# Fitting a nanobody to a helical patch of peroxiredoxin

How does a binder grip a surface that offers few polar side chains at its center? This site on a peroxiredoxin from the TACK group presents alanine-rich helices and a methionine, with charged and amide groups nearby. A nanobody must cover the nonpolar surface while finding partners for those groups.

Target sequence: MTIFVSRVCSEKVEKKNKLAIIAWSGTVDKLYPVAILSSAAAAGGWEVEVFFTFWGLNAIRKEMLNAPPKISADFAEYGPAVAQAIKQMNFPAWHELLRQAKAMGNVRVYACSTTMEMFGIKDKSALADFVDDVVGAATFLERAKDAAVTLFI

Starting nanobody: EVQLVESGGGLVQAGGSLRLSCAASGFTVSSSAMTWYRQAPGKEREWVAAIFPGFIINYADSVKGRFTISRDNSKNTVYLQMNSLKPEDTAVYYCNVVVKLPSGRYEKYWGQGTQVTVSS

Predicted starting complex, target first:
């Protein structure tokens, strides 16, 4: 009587030098960190995945990018001072900094399909041209599961 | 017209220093992402250091602590200060910029490169 002995190999999920960001917030005090961290990661040769959802997705609609920037209500009194500092530093708009990071390195940008339906946005032509694809949360999680750093902003 | 002109390369002994310059025209360095790359004979081009707006700076592990990237906005120039040079730093060094075209699309532009040779 021959007994089969099979070996079960364990498999470790290795983390990549990858930054995954869920960009939930739609105000510039939150969106600048998204762009700055993406730039730092891209400059270091990391892969970057950015998932715009809810108010973050609203902020990347074409008309919103051309509108005056909004700051979170908790810090509304600082809005003029922040705007003046950005102007004095000749600092790019947050979405222009993100575009530069994307052109320099491996930065992928996604729009949340569920949020697009909730907001009545028909397709990605209504969104910034730096959006690579419209995906759901499950697809983003598959892209993010091996990321060394994952942030919700 | 976008132009990048590298200079400051040359022959230096191991342990020595060089400062490379990348003089820019046709765009403003203070608002642009700029990168130094290098390519040794028979090897692929590798990134060395990057500077983004807002003083976002990063270095390849092989040069950290020895190289410093900086910019001088008044001269529209980016620098790479290279200290404690090693023979393995021998390469053609290129600067690179990402510039926004009139179409709104960002494109990469390269300089012609400057030779750095580190002898033992």
């Amino acid at each position: 009587m021959t007994i089969f002995v099979s070996r079960v190999c364990s498999e470790k999920v290795e983390k990549k030098n990858k930054l995954a960001i869920i960009a939930w917030s739609g105000t510039v005090d939150k969106l600048y960190p998204v762009a700055i961290l993406s730039s730092a990661a891209a400059a270091g040769g990391w892969e970057v995945e950015v998932f715009f959802t809810f108010w973050g997705l609203n902020a990347i609609r074409k008309e919103m990018l051309n509108a005056p920037p909004k700051i979170s209500a908790d810090f509304a009194e600082y809005g003029p001072a922040v705007a003046q500092a950005i102007k004095q530093m000749n600092f790019p708009a947050w979405h222009e900094l993100l575009r530069q990071a994307k052109a320099m390195g491996n930065v992928r940008v996604y729009a949340c399909s569920t949020t697009m339906e909730m907001f009545g946005i028909k397709d990605k032509s209504a969104l910034a041209d730096f959006v690579d694809d419209v995906v759901g949360a499950a697809t983003f999680l598959e892209r993010a599961k091996d990321a060394a750093v994952t942030l919700f902003i | 017209e976008v132009q990048l002109v590298e200079s400051g390369g040359g022959l230096v002994q191991a342990g020595g220093s060089l400062r490379l310059s990348c003089a820019a025209s046709g765009f403003t360095v203070s608002s642009s992402a700029m990168t130094w790359y290098r390519q040794a004979p028979g090897k692929e081009r590798e990134w060395v250091a990057a500077i983004f707006p807002g003083f976002i700076i990063n270095y390849a592990d092989s040069v950290k602590g020895r190289f410093t990237i900086s910019r001088d906005n008044s001269k529209n120039t980016v620098y790479l200060q290279m200290n404690s040079l090693k023979p393995e730093d021998t390469a053609v060094y290129y600067c690179n910029v990402v510039v926004k075209l009139p179409s709104g699309r960002y494109e990469k532009y390269w300089g012609q490169g400057t030779q750095v040779t580190v002898s033992s």

All structures and binding outcomes here are computer predictions, not measurements. Residues are numbered sequentially along each chain, without an antibody scheme. Target residues are labelled as such, and all others belong to the nanobody.

Initially, framework W47 and the CDR2 loop cover the helix around target A40 and A43, CDR1 hydrogen-bonds to target Q100, and CDR3 lies along target E96 to M104. Each trial mutates the parent, meaning the best design so far.

## CDR2 and CDR3 across the helices

Problem: Is the F52R+N58L+Y106K variant predicted to be a stronger or weaker binder than the parent?

Solution: It is predicted to be much weaker. In the parent, F52 rests against target S39 and M104, N58 grazes target A40, and Y106 hydrogen-bonds to target E96. The variant cannot be placed reliably. Replacing two packed aromatic rings with positive charges may be costly, since charges resist burial.

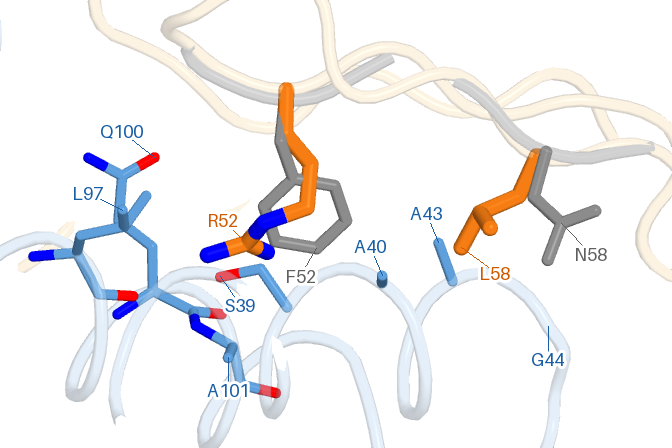
F52R and N58L are overlaid on the parent's pose near target S39, A40 and A43, with old side chains gray, new ones orange and target residues blue. These views use one predicted model apiece and draw its polar contacts as dashes; the text goes by what most predictions agree on, which may be fewer bonds.

Problem: Does T35Q+F52G+N58R sacrifice predicted binding strength?

Solution: No, predicted strength improves, and this variant becomes the parent. G52 gives up the ring's contacts, but the longer Q35 reaches target M104, and R58 hydrogen-bonds to the backbone of target A40. A33 also settles against target Q100 and M104. Arginine plausibly suits this spot because an alanine offers polar partners only through its backbone.

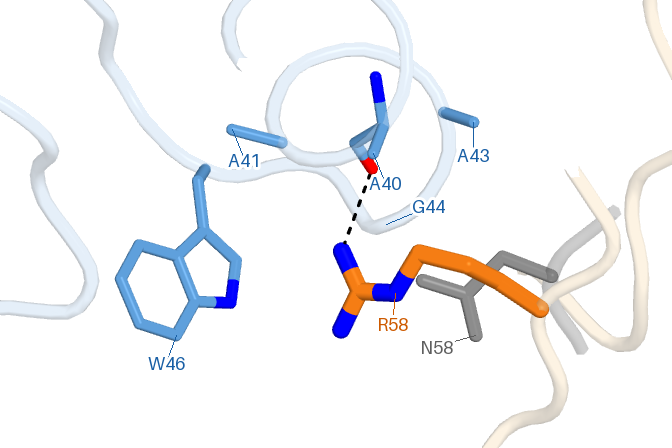
N58R is shown beside target A40, A43 and W46.

Problem: Does K100G+Y106N help or hurt predicted binding?

Solution: It hurts greatly. The parent holds target E96 through a salt bridge from K100 and hydrogen bonds from Y106, which also lies against target R99 and Q100. Glycine has no charge and asparagine has no ring, which may explain why no dependable pose emerges.

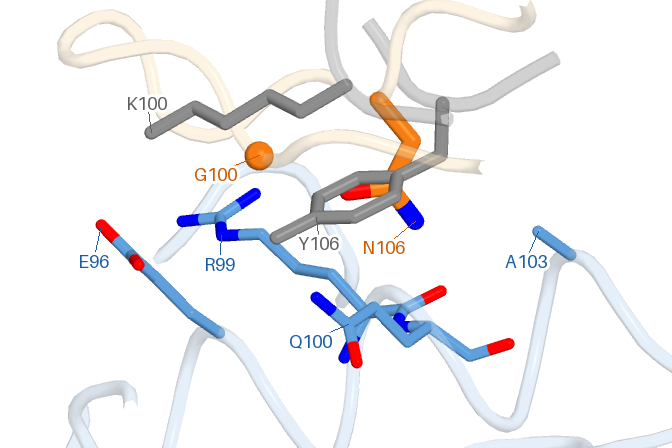
K100G and Y106N are shown with target E96, R99 and Q100.

Problem: Would the Q35W+F55H+R58W variant be expected to bind less well than the parent?

Solution: Yes, far weaker binding is predicted. The mutations replace Q35 against target M104, F55 against target M89, and R58 at the backbone of target A40. The variant's position is uncertain, but two bulky tryptophans may crowd the interface.

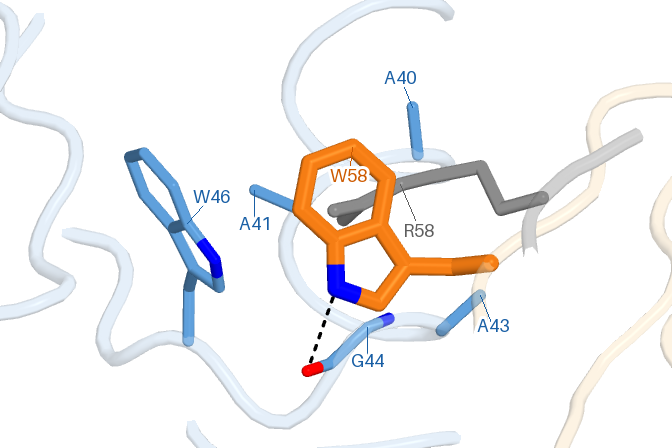
R58W is shown near target A40, A43 and W46.

## CDR2 beside target S39 and A40

Problem: The claim is that G52L+I56T gives a better predicted binder than the parent. Agree or disagree?

Solution: Agree, it is predicted to bind far better, and both mutations carry forward. Where glycine makes no lasting contact, L52 nestles among target S39, A43 and M104. T56 only brushes target I36 and A40, which I56 covers more fully, while S31 gains a backbone hydrogen bond to target Q100. Filling the largely nonpolar space at position 52 is the likeliest benefit, though neither mutation is tested alone.

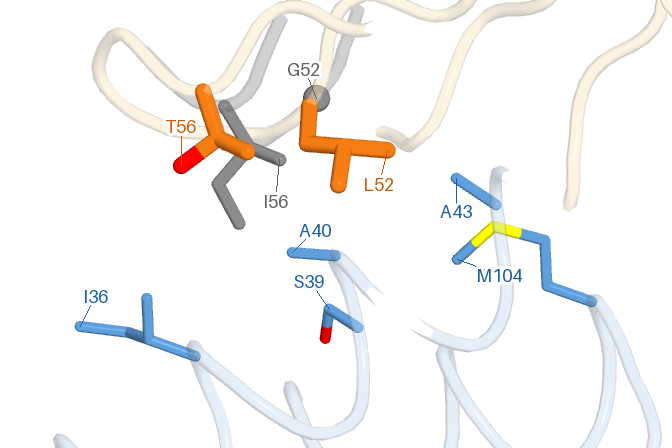
G52L and I56T are shown with target I36, S39, A40, A43 and M104.

Problem: Is the S31T+L52F+R58A variant expected to bind more strongly or more weakly than the parent?

Solution: Far more weakly, as modelled. Alanine cannot reproduce R58's hydrogen bond to target A40, phenylalanine changes the fit beside target M104, and threonine adds a branch where S31 bonds to target Q100. Without a trustworthy pose, any of these remains a possible cause.

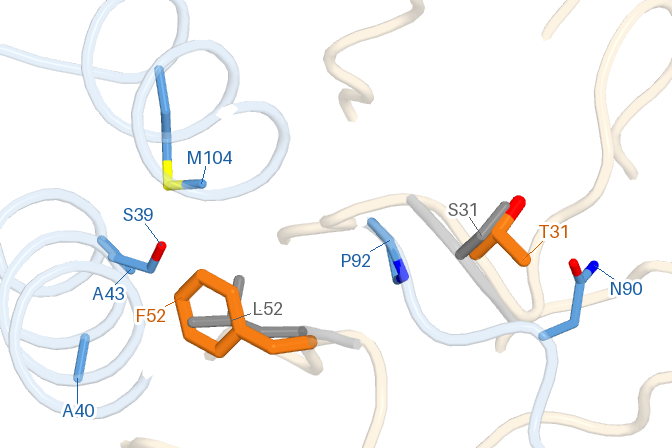
L52F and S31T are shown near target S39, A43, N90 and M104.

Problem: Does S30Y+L52V+R58T sacrifice modelled binding strength?

Solution: Yes, a great deal of it. No clear binding arrangement emerges. Valine and threonine may be too short to maintain L52's contact with target M104 and R58's bond to target A40. Tyrosine also adds bulk where S30 skims target N90.

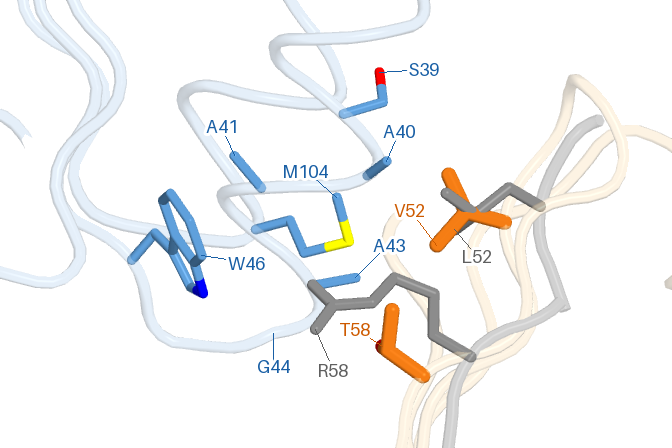
L52V and R58T are shown with target S39, A40, A43 and M104.

## Around target Q100, M104 and A43

Problem: Does S32N+A50S+V98I help or hurt computed binding?

Solution: It helps, and this variant becomes the parent. I98 meets the same target residues as valine, Q100, A103 and M104, perhaps more snugly with its extra carbon. Positions 32 and 50 remain marginal contacts. Elsewhere, S31 gains a hydrogen bond to the backbone of target N90 and R58 leans on target A43, so the benefit may be distributed.

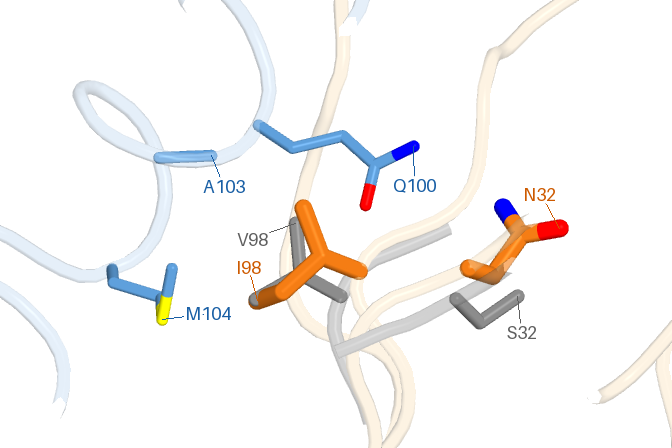
V98I and S32N are shown beside target Q100, A103 and M104.

Problem: Would N32L+Q35W+T56G be predicted to bind less well than the parent?

Solution: Yes, much weaker binding is expected. Glycine removes the side chain that T56 rests on target A40, while N32 has little contact to lose. As in the earlier variant containing Q35W, no reliable pose appears, suggesting limited room beside target M104.

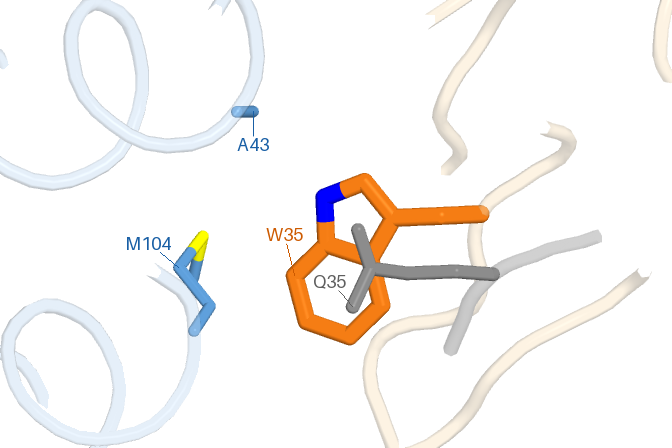
Q35W is shown with target A43 and M104.

Problem: Suppose S50N+L52I+R58H is said to improve on the parent's predicted binding. Agree or disagree?

Solution: Disagree; it is predicted to bind far worse. Isoleucine branches closer to the backbone than leucine, histidine lacks arginine's reach toward target A40, and asparagine adds bulk near target A43. These explanations are tentative because the variant's placement is unresolved.

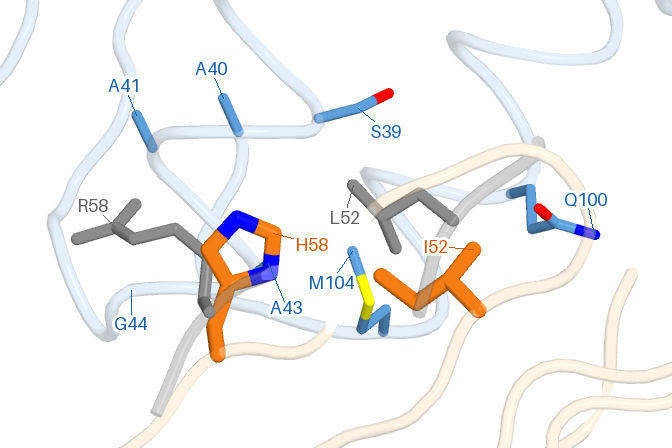
L52I and R58H are shown near target S39, A40, A43 and M104.

Problem: Is N32Q+R58Y+I98Y a stronger or weaker predicted binder than the parent?

Solution: It is predicted to be weaker by a wide margin. The model finds no convincing pose. One tyrosine replaces the arginine bonded to target A40, and the other may be too large for I98's place against target A103 and M104. N32Q lengthens a residue that hardly reaches target Q100.

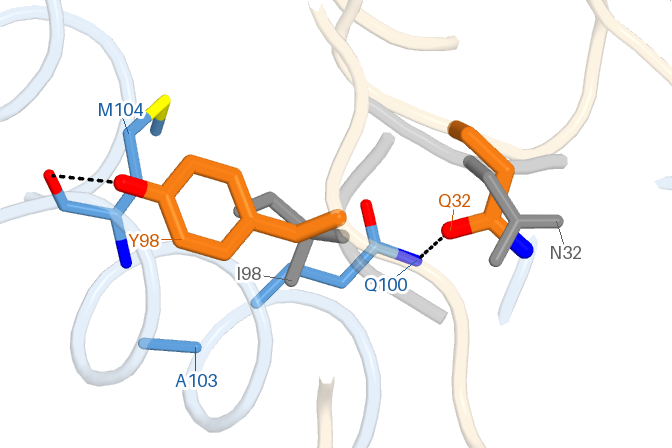
I98Y and N32Q are shown with target Q100, A103 and M104.

## The target's N90 loop and the adjoining helix

Problem: Does S30G+L52F sacrifice predicted strength?

Solution: Yes, the predicted loss is large. G30 loses the hydrogen bond that S30 now makes to target N90. F52 touches target S39, A40 and A43 but lacks leucine's contact with target M104. A33 also loses target M104, and T56 loses target A40, suggesting that the ring shifts how the nanobody sits.

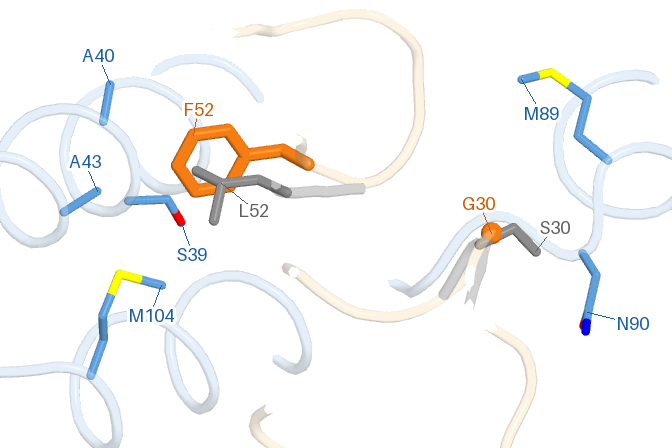
L52F and S30G are shown near target S39, A43, N90 and M104.

Problem: Does S30D+P53L+Y106M help or hurt modelled binding?

Solution: It hurts badly. D30 loses the bond to target N90, L53 trades target F91 for target Q100, and M106 trades target Q100 for target A103. The hydrogen bonds from S31 and A33 also vanish. Loosening this CDR1 network probably outweighs a new contact between F55 and target M89.

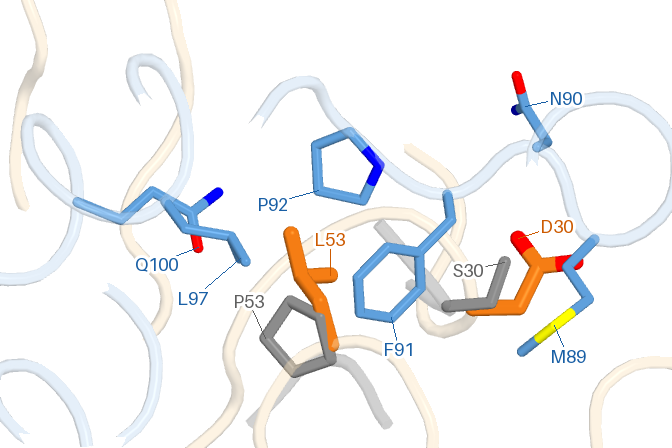
P53L and S30D are shown with target N90, F91, P92 and Q100.

Problem: Would S50A+I98V+K100L be expected to bind less well than the parent?

Solution: Yes, much poorer binding is predicted. L100 loses the salt bridge to target E96 and finds no stable replacement. V98 no longer reaches target Q100, while position 50 stays peripheral. Because earlier parents tolerate A50 and V98, the missing charge is a likely contributor.

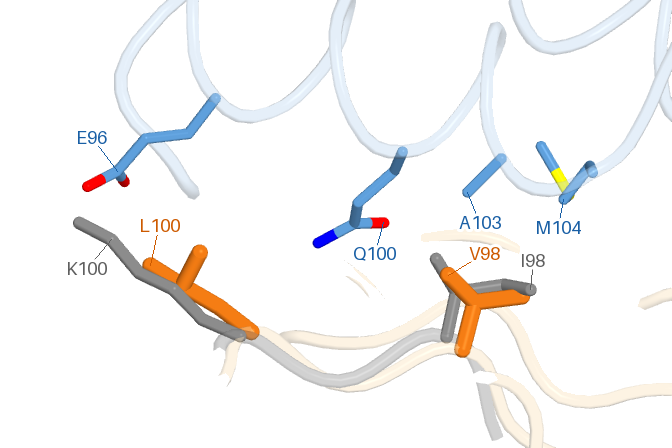
I98V and K100L are shown beside target E96, Q100 and M104.

Problem: The claim is that P53V+G104Y is a better predicted binder than the parent. Agree or disagree?

Solution: Disagree; predicted binding is far worse. V53 keeps proline's contacts with target F91, P92 and L97, and nanobody position 104 makes no persistent contact before or after. Packing elsewhere shows both gains and losses, so the contacts do not readily explain the drop. Replacing rigid proline and flexible glycine may alter the loops' preferred shapes.

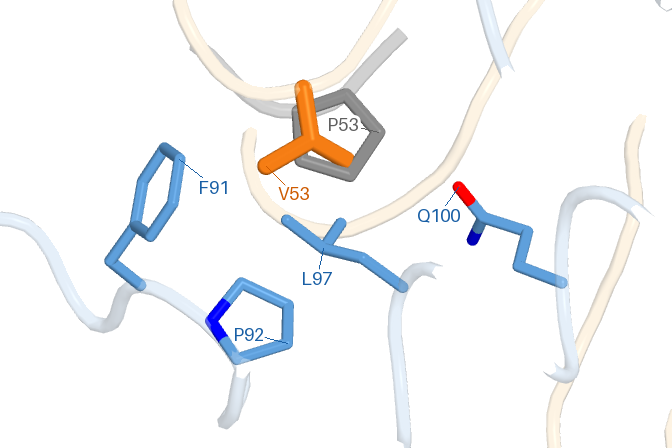
P53V is shown with target F91, P92 and L97.

## What this target wants

The best design carries T35Q+N58R, F52L (by way of glycine) with I56T, and S32N+A50S+V98I. It is predicted to bind far better than the starting nanobody, with a confidently modelled interface.

Final sequence: EVQLVESGGGLVQAGGSLRLSCAASGFTVSSNAMQWYRQAPGKEREWVASILPGFTIRYADSVKGRFTISRDNSKNTVYLQMNSLKPEDTAVYYCNVIVKLPSGRYEKYWGQGTQVTVSS

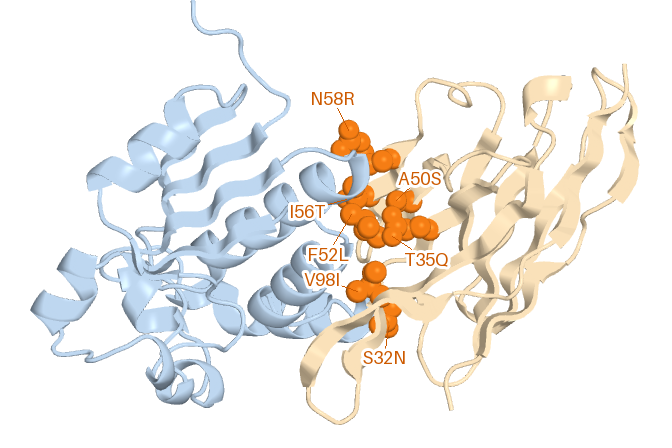
The final complex shows the target in pale blue and the nanobody in pale orange, with side chains that differ from the start as orange spheres.

The predictions favor medium-sized aliphatic side chains, L52 and I98, around target M104, supported by A33, Q35 and K108. W47 covers target A43 and G44, T56 meets target A40, and P53 fits against target F91, P92 and L97.

Around that core, they favor polar anchors: a long hydrogen-bond donor, R58, for the backbone of target A40; a positive K100 for target E96; and small S30 and S31 for target N90. S31 and A33 make backbone hydrogen bonds to target Q100, while aromatic Y106 covers target R99 and Q100.

The predictions disfavor variants that put large rings at 35 or 98, replace L52, R58 or K100, or disturb S30, P53 or Y106. Since every trial combines mutations, these preferences for individual positions remain inferences.